# A nanobody against an archaeal G domain-containing protein

A tryptophan near the C-terminus marked this site on the target, a G domain-containing protein from Candidatus Woesearchaeota. Beside it lay a helix that began with basic residues and continued into a face of small and aliphatic ones. All structures and changes in binding described here were computed, and none was measured at the bench.

Target sequence: MICHKRHALSNESFINPSNYLFLMKDYTELVEKVINKADIILMVLDARKARESINTEAEARIKRKNKKLIYVINKCDLVPKNEIERLNLPNSVRISALRHLGTTILLRKINEIARGKDVVVGVVGFPNTGKSTLINALKGRKSAPTSPISGFTKGLQKLRVSERIMMIDTPGVLPEKRVKGAILVAIGAVDADKLKDPEYGAVQLMKTLKGKIERHYGVEPKDDPYGTLEDIALEKKIIKKGGVADTERMAREIVRKWQRGEIR

Starting nanobody: QVQLVESGGGLVQPGGSLRLSCVASGFTLSNSVMNWFRQAPGKEREFVAGVIEEDGLTYYADSVKGRFTVSRDDAKNTVYLQMNSLKPEDTGVYYCKRIEIDTADLLWGQGTQVTVSS

This is the structural model for those sequences.
Amino acid sequence: MICHKRHALSNESFINPSNYLFLMKDYTELVEKVINKADIILMVLDARKARESINTEAEARIKRKNKKLIYVINKCDLVPKNEIERLNLPNSVRISALRHLGTTILLRKINEIARGKDVVVGVVGFPNTGKSTLINALKGRKSAPTSPISGFTKGLQKLRVSERIMMIDTPGVLPEKRVKGAILVAIGAVDADKLKDPEYGAVQLMKTLKGKIERHYGVEPKDDPYGTLEDIALEKKIIKKGGVADTERMAREIVRKWQRGEIR
Amino acid sequence: QVQLVESGGGLVQPGGSLRLSCVASGFTLSNSVMNWFRQAPGKEREFVAGVIEEDGLTYYADSVKGRFTVSRDDAKNTVYLQMNSLKPEDTGVYYCKRIEIDTADLLWGQGTQVTVSS
């Protein structure tokens, strides 16, 4: 039974930005800015992990501000229909932005809400849900930004999709590179003893360093990097009472050695 | 040869300003996170500011927010730290640090001294 609790850290196939408050402050502020400026919000979900890709913080804020919300379940071509139907999300559209499936239905819903008025449509969604692909599919060609904006408070990108529809999005919204960069800044900037989630930080370093940490400690990498972290802790005899690997303490040491340049 | 070289330090009065530069050699700044750290006498190095890409995300330590601005010019392979409203507690050696995004490889510069005193 206790072994199943460890799975919460090892089963994360999706990065939830709220786990690293320092890392994701600019992401949260950009999402807030989109919500405030838009008349209609599209929350883009990945059909393969739709419930996990719901930004519940943004969802609550959209409701509080009485904004129109459409769930856009993207990548629906990768998931059996019955699994998508079991989500039972109200006011949703299933699409594959890459294949231009379902985008006409989405545009029709937007136009019905707009009722001939100019509307600002905001796009929110966690990284890798396909937001940029969706925006391009709705326009029918690559977007031309009206004003590139630097910094997290100026990160909104505007795109005219049709005569009456202006879309806003966070430009380059935390692509994988920016997420990795932000994690590396946070792990490198904070005293290892003060990291709120050192095991997650160590796992991210293990993924990025591609075997260097494992070689440094003389262990074989596992498919589950949490299991590798346990092996490192046991190899270094960093254990709790009863011989259980102390992965939190090991993780802090790994981060500290990396910060000092001692892992080559 | 791969290196980072800081410059622009010096002696300045409280309330003054300095602009630090960090020039990269032997690699391009693309795919690098660039950070500034500082070390006061008798203390450990502490994070000051970071920038992920040229027009991208910046991060600041609470002690310097609103006073310091980090930027980078990837065409010139240079990172900048604009330091305004300097205080005596800003005194220290300022280091440029590179983190390569795909490998997490670290590179430190040799540092430039900043002294804030009347």

Numbering is sequential along each chain and follows no antibody scheme. Each trial modified the best design so far, called the template.

In the starting model, the nanobody's CDR3 met target Trp258 through Ile99, Ala104 and Leu106. Nanobody Val33, Phe47, Ile52 and Tyr59 lay along the target helix between Gly181 and Ala189, while nanobody Glu53 formed a salt bridge with target Arg178.

## CDR3 and CDR2 around the basic end of the helix

Trial 1, I101E in CDR3, reduced predicted binding. Ile101 had rested against target Lys177 and Lys180, so an acid might have seemed a natural partner, but the variant could not be placed reliably. The isoleucine was probably using the hydrocarbon stems of those lysines, which a carboxylate would suit poorly.

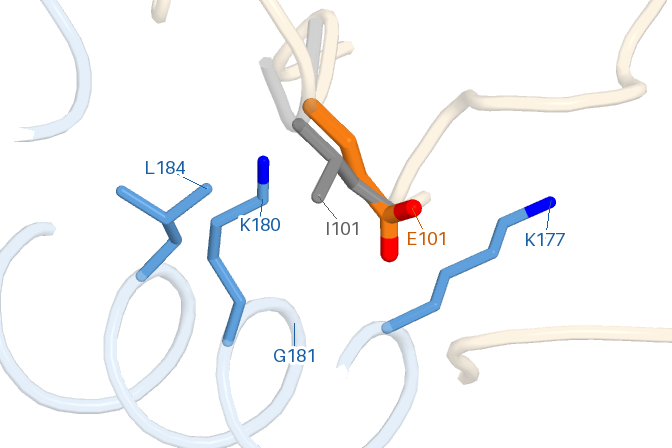
The I101E change with target Lys177, Lys180, Gly181 and Leu184, showing the old side chain in gray, the new one in orange and target residues in blue. Here and below, any dashes link polar atoms that lie close in one sampled model; the text counts only contacts that most of the models share.

Trial 2 combined G56Y in CDR2 with D102Q in CDR3, and predicted binding was weaker. Tyr56 reached target Arg178, where glycine had made no steady contact, while residue 102 still only grazed target Lys180 and Thr208. Losing glycine's backbone freedom may have been costly, but the two changes were not separated.

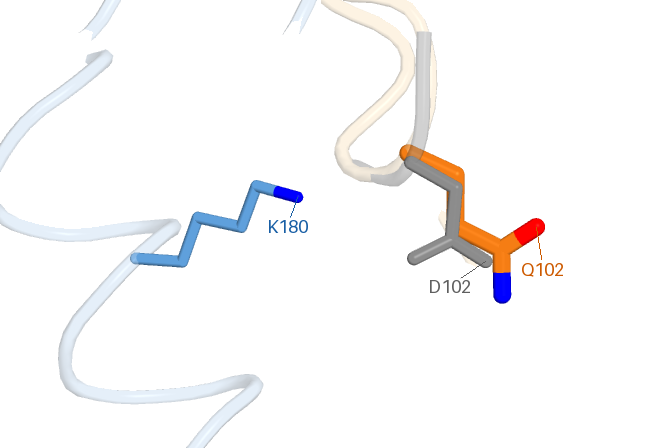
The D102Q change beside target Lys180.

With T58L in trial 3, predicted binding was essentially unchanged. The nanobody shifted on the target, but neither threonine nor leucine held a contact from this CDR2 position. The starting design remained the template.

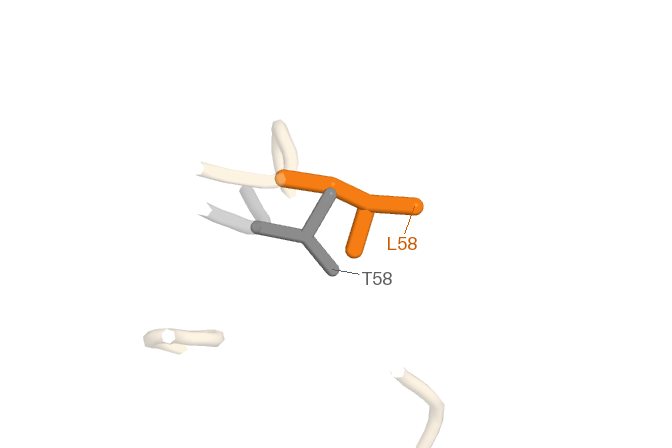
The T58L change, with no target residue near enough to draw.

In trial 4, I52W weakened predicted binding. Ile52 of CDR2 had sat on target Gly181 and Ala182, whose small size lets a partner approach the helix backbone. With tryptophan, no dependable binding arrangement emerged, suggesting that the indole was too bulky for so close a fit.

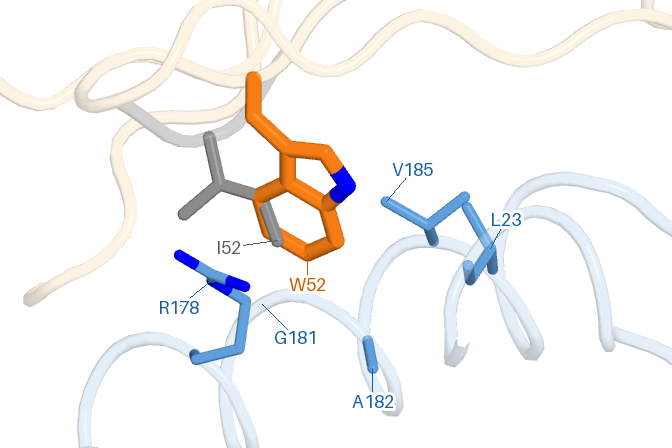
The I52W change among target Leu23, Arg178, Gly181, Ala182 and Val185.

Trial 5, I101L, left predicted binding about the same and was not kept. Leucine lay against target Lys177 and Lys180 as isoleucine had. Taken with the glutamate result, this suggested that nonpolar character mattered more here than the pattern of branching.

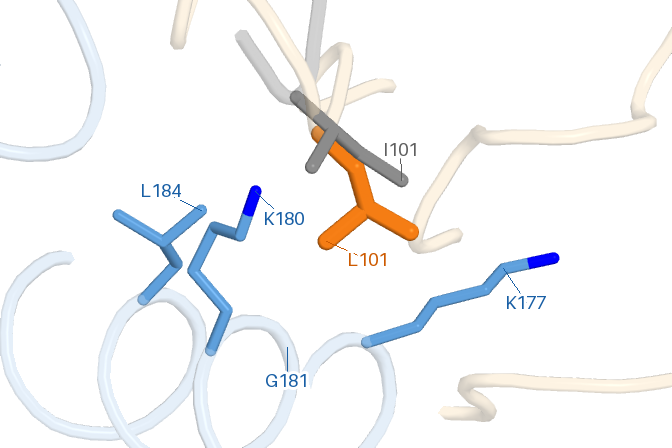
The I101L change with target Lys177, Lys180, Gly181 and Leu184.

## The flank of CDR2 and the base of CDR3

Trial 6 introduced T58W, which improved predicted binding and gave a new template. Neither the old nor the new side chain held a steady target contact. The nanobody moved, however, and its Glu53 gained packing and a salt bridge with target Lys177, although its Glu44 came near the like charge of target Asp191. The benefit may therefore have been indirect, through how the nanobody was seated.

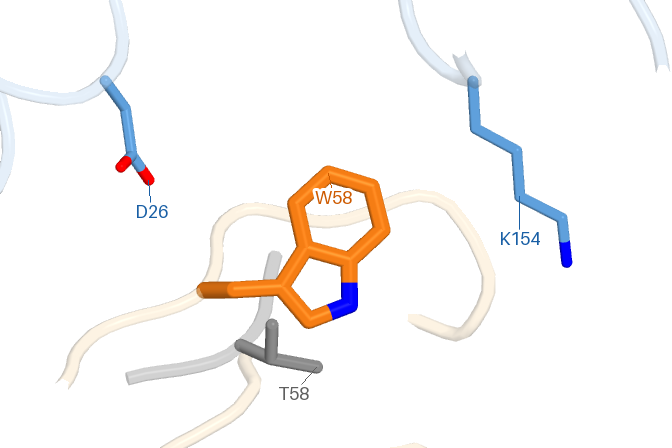
The T58W change with target Asp26 and Lys154.

Trial 7 paired the reversal W58T with T103S, and predicted binding was reduced. Thr58 only brushed target Leu23, and residue 103 stayed at the fringe of target Thr208 and Leu209. As the nanobody shifted, its Glu53 left target Lys177 and packed against Arg178. This fitted the value of Trp58 seen in trial 6, though a cost from Ser103 could not be excluded.

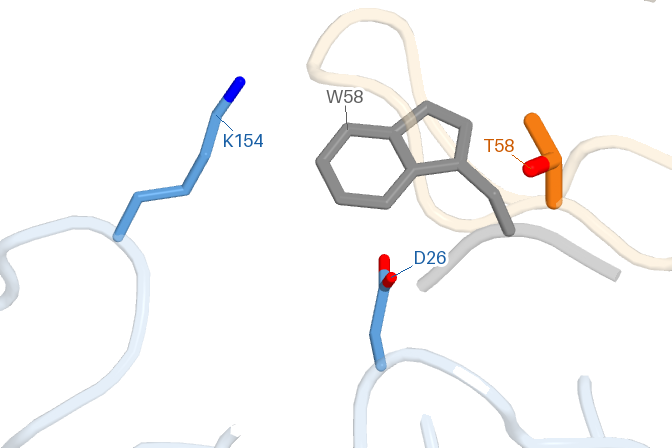
The W58T change with target Asp26 and Lys154.

K97N, in trial 8, made no appreciable difference to predicted binding and was not carried forward. Lys97, at the base of CDR3, had scarcely reached target Gly188, and asparagine made no lasting contact. Elsewhere, a backbone hydrogen bond joined nanobody Ser30 to target Lys177, and nanobody Asp62 hydrogen-bonded to target Asn16, without net benefit.

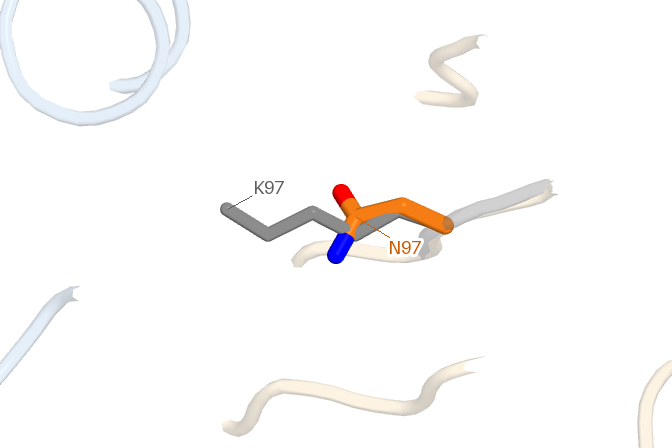
The K97N change, with the old nanobody laid onto the new pose and no target residue near enough to draw.

Trial 9 made the CDR2 change L57F, and predicted binding was weaker. Leucine had leaned on target Asp26, whereas phenylalanine met target Leu174 and Arg178 in a shifted pose. Nanobody Glu53 lost its salt bridge with target Lys177, so the ring may have found its contacts at the expense of a better overall fit.

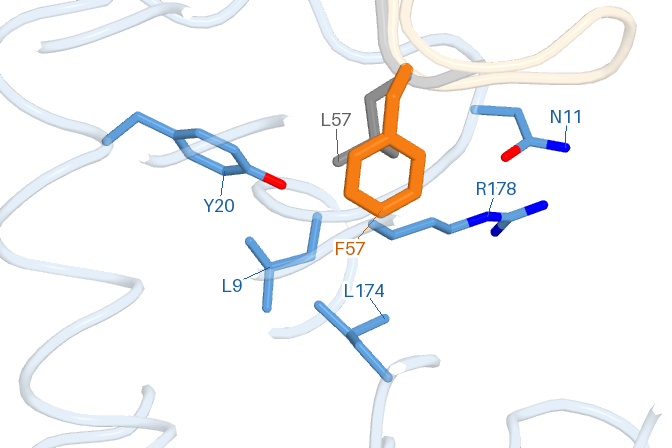
The L57F change with target Leu9, Asn11, Tyr20, Leu174 and Arg178, the old nanobody laid onto the new pose.

## Along the face of the helix

Together, E53Y and Y59H in trial 10 greatly reduced predicted binding. Glu53 had formed salt bridges with target Lys177 and Arg178, and Tyr59 had covered target Phe22, Ala182 and Val185. The variant had no convincing placement. It had both lost a complementary charge and put a more polar ring at a nonpolar patch, and either change could have been responsible.

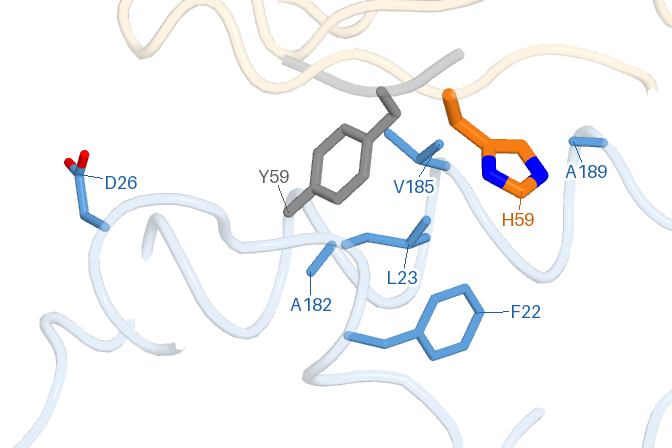
The Y59H change with target Phe22, Leu23, Asp26, Ala182, Val185 and Ala189.

After I99F in trial 11, predicted binding was much weaker. Both side chains at this CDR3 position packed against target Leu184 and Trp258, so the contacts did not explain the loss. Possibly the larger, flat ring fitted that space less well than isoleucine.

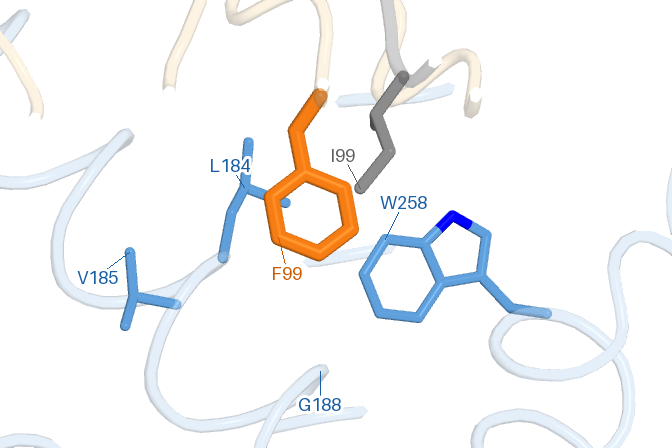
The I99F change with target Leu184, Val185, Gly188 and Trp258.

After Y59F in trial 12, predicted binding was stronger, and the change joined Trp58 in the template. The ring stayed on target Ala182 and Val185 but left Phe22, and shedding the hydroxyl plausibly suited this nonpolar surface. Nanobody Glu44 also no longer sat close to target Asp191. The backbone hydrogen bond between nanobody Ser30 and target Lys177 appeared too, though earlier variants had made it without improving.

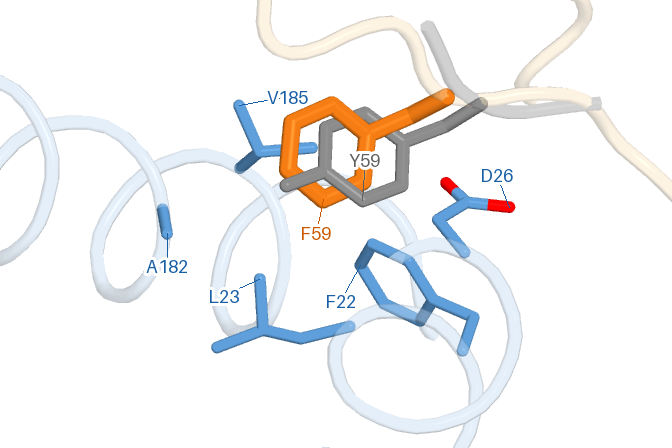
The Y59F change with target Phe22, Leu23, Asp26, Ala182 and Val185.

Trial 13, I52D, sharply reduced predicted binding. In the template, Ile52 touched target Arg178, Gly181 and Ala182, while the aspartate variant could not be positioned with confidence. Despite the nearby arginine, burying a charge against the helix probably cost too much hydration.

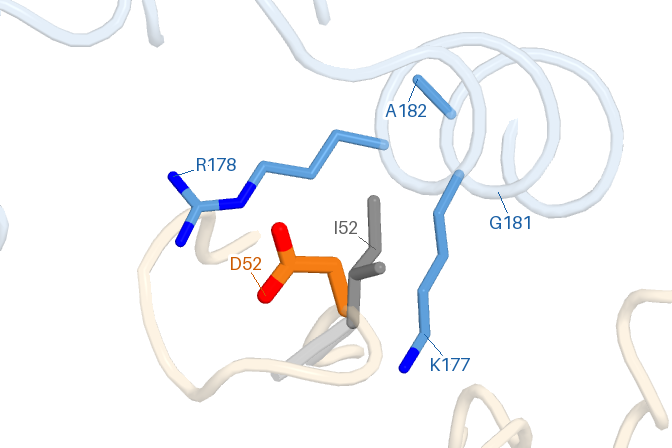
The I52D change with target Lys177, Arg178, Gly181 and Ala182, the variant laid onto the earlier design's pose.

Trial 14 combined I52V with D55N, and predicted binding was effectively unchanged, so the template stood. Valine kept isoleucine's partners, while Asn55 gave up the aspartate's salt bridge with target Arg178. Nanobody Trp58, Phe59 and Ile101 gained packing with target Ser13, Pro17 and Gly181, respectively. Both changes may have been harmless, or their effects may have cancelled.

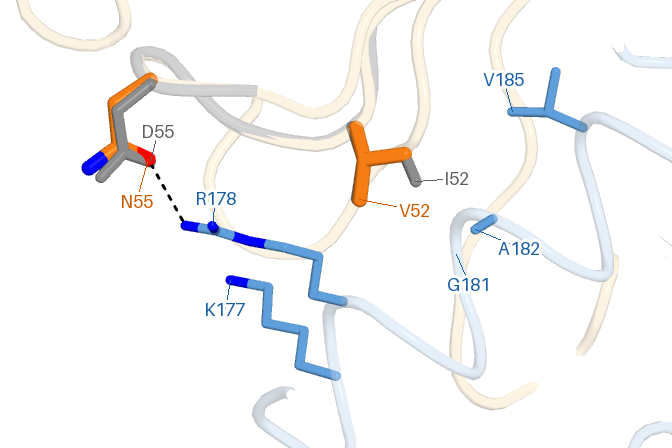
The I52V and D55N changes with target Lys177, Arg178, Gly181, Ala182 and Val185, the old nanobody laid onto the new pose.

## CDR1 and the rim around target Trp258

In trial 15, V33A and L106Q improved predicted binding, and both entered the template. Val33 of CDR1 had pressed on target Gly181 and Val185, which alanine only skimmed. Leu106 had covered target Trp258 and Gln259, whereas glutamine kept the tryptophan contact and hydrogen-bonded to its backbone.

Nanobody Trp58 also gained a backbone-to-backbone hydrogen bond with target Ile15, and nanobody Phe59 and Ile101 reached target Pro17 and Gly181, respectively. The smaller residue 33 may have let the nanobody settle, or Gln106 may have anchored the rim, but neither change was tested alone.

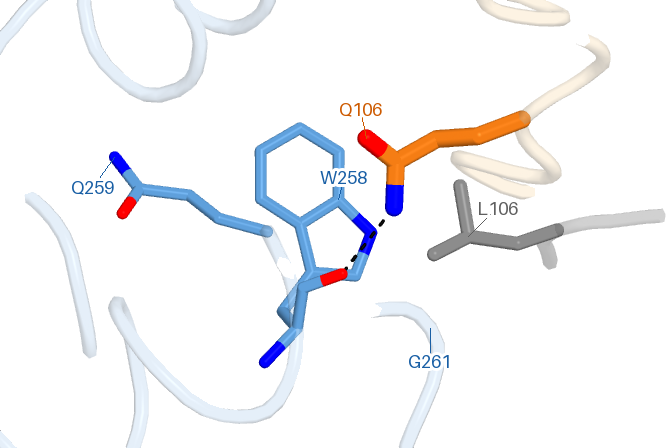
The L106Q change with target Trp258, Gln259 and Gly261.

Trial 16, N31G in CDR1, left predicted binding about where it was and was not adopted. Asparagine and glycine both only grazed target Lys177, suggesting that this side chain contributed little. Nanobody Glu53 lost its packing against that lysine at no evident cost.

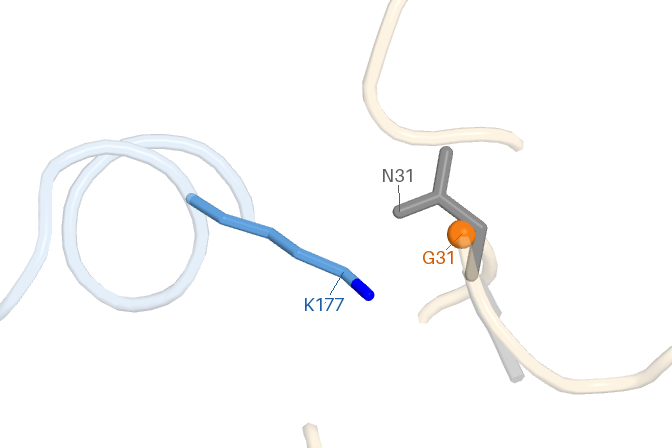
The N31G change beside target Lys177.

## The whole interface

The best design came from trial 15 and carried V33A, T58W, Y59F and L106Q. Its predicted binding was far stronger than that of the starting nanobody, and its interface was confidently modelled.

Final nanobody: QVQLVESGGGLVQPGGSLRLSCVASGFTLSNSAMNWFRQAPGKEREFVAGVIEEDGLWFYADSVKGRFTVSRDDAKNTVYLQMNSLKPEDTGVYYCKRIEIDTADQLWGQGTQVTVSS

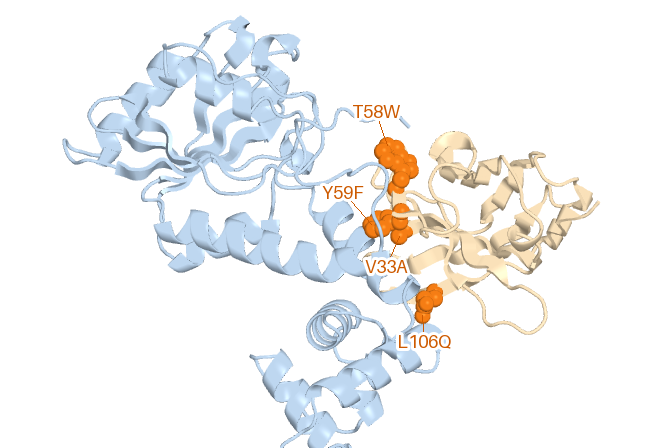
The whole final complex, with the target in pale blue, the nanobody in pale orange and the side chains that differ from the start as orange spheres.

The predictions favored a nonpolar core along the target helix, with aliphatic side chains at nanobody positions 52, 99 and 101 and phenylalanine at 59 over target Ala182 and Val185. Nanobody Phe47 shared this surface but was never varied. Leucine was tolerated at 101, as was valine at 52 alongside D55N.

Around that core, the favored design presented the acids Glu53 and Asp55 to target Arg178, and held target Trp258 with Ile99, Ala104 and Gln106. That glutamine was favored together with a small residue at nanobody position 33. Tryptophan was preferred at 58, although its final contact was through the backbone, which, like that of nanobody Tyr60, paired with target Ile15.

The predictions argued against acids at nanobody positions 52 and 101, however basic their neighbors, and against aromatic replacements at 52, 57 and 99. They also disfavored the pairs G56Y with D102Q and E53Y with Y59H. Overall, they favored closely fitting nonpolar side chains at the center, with charges and hydrogen bonds at the edges.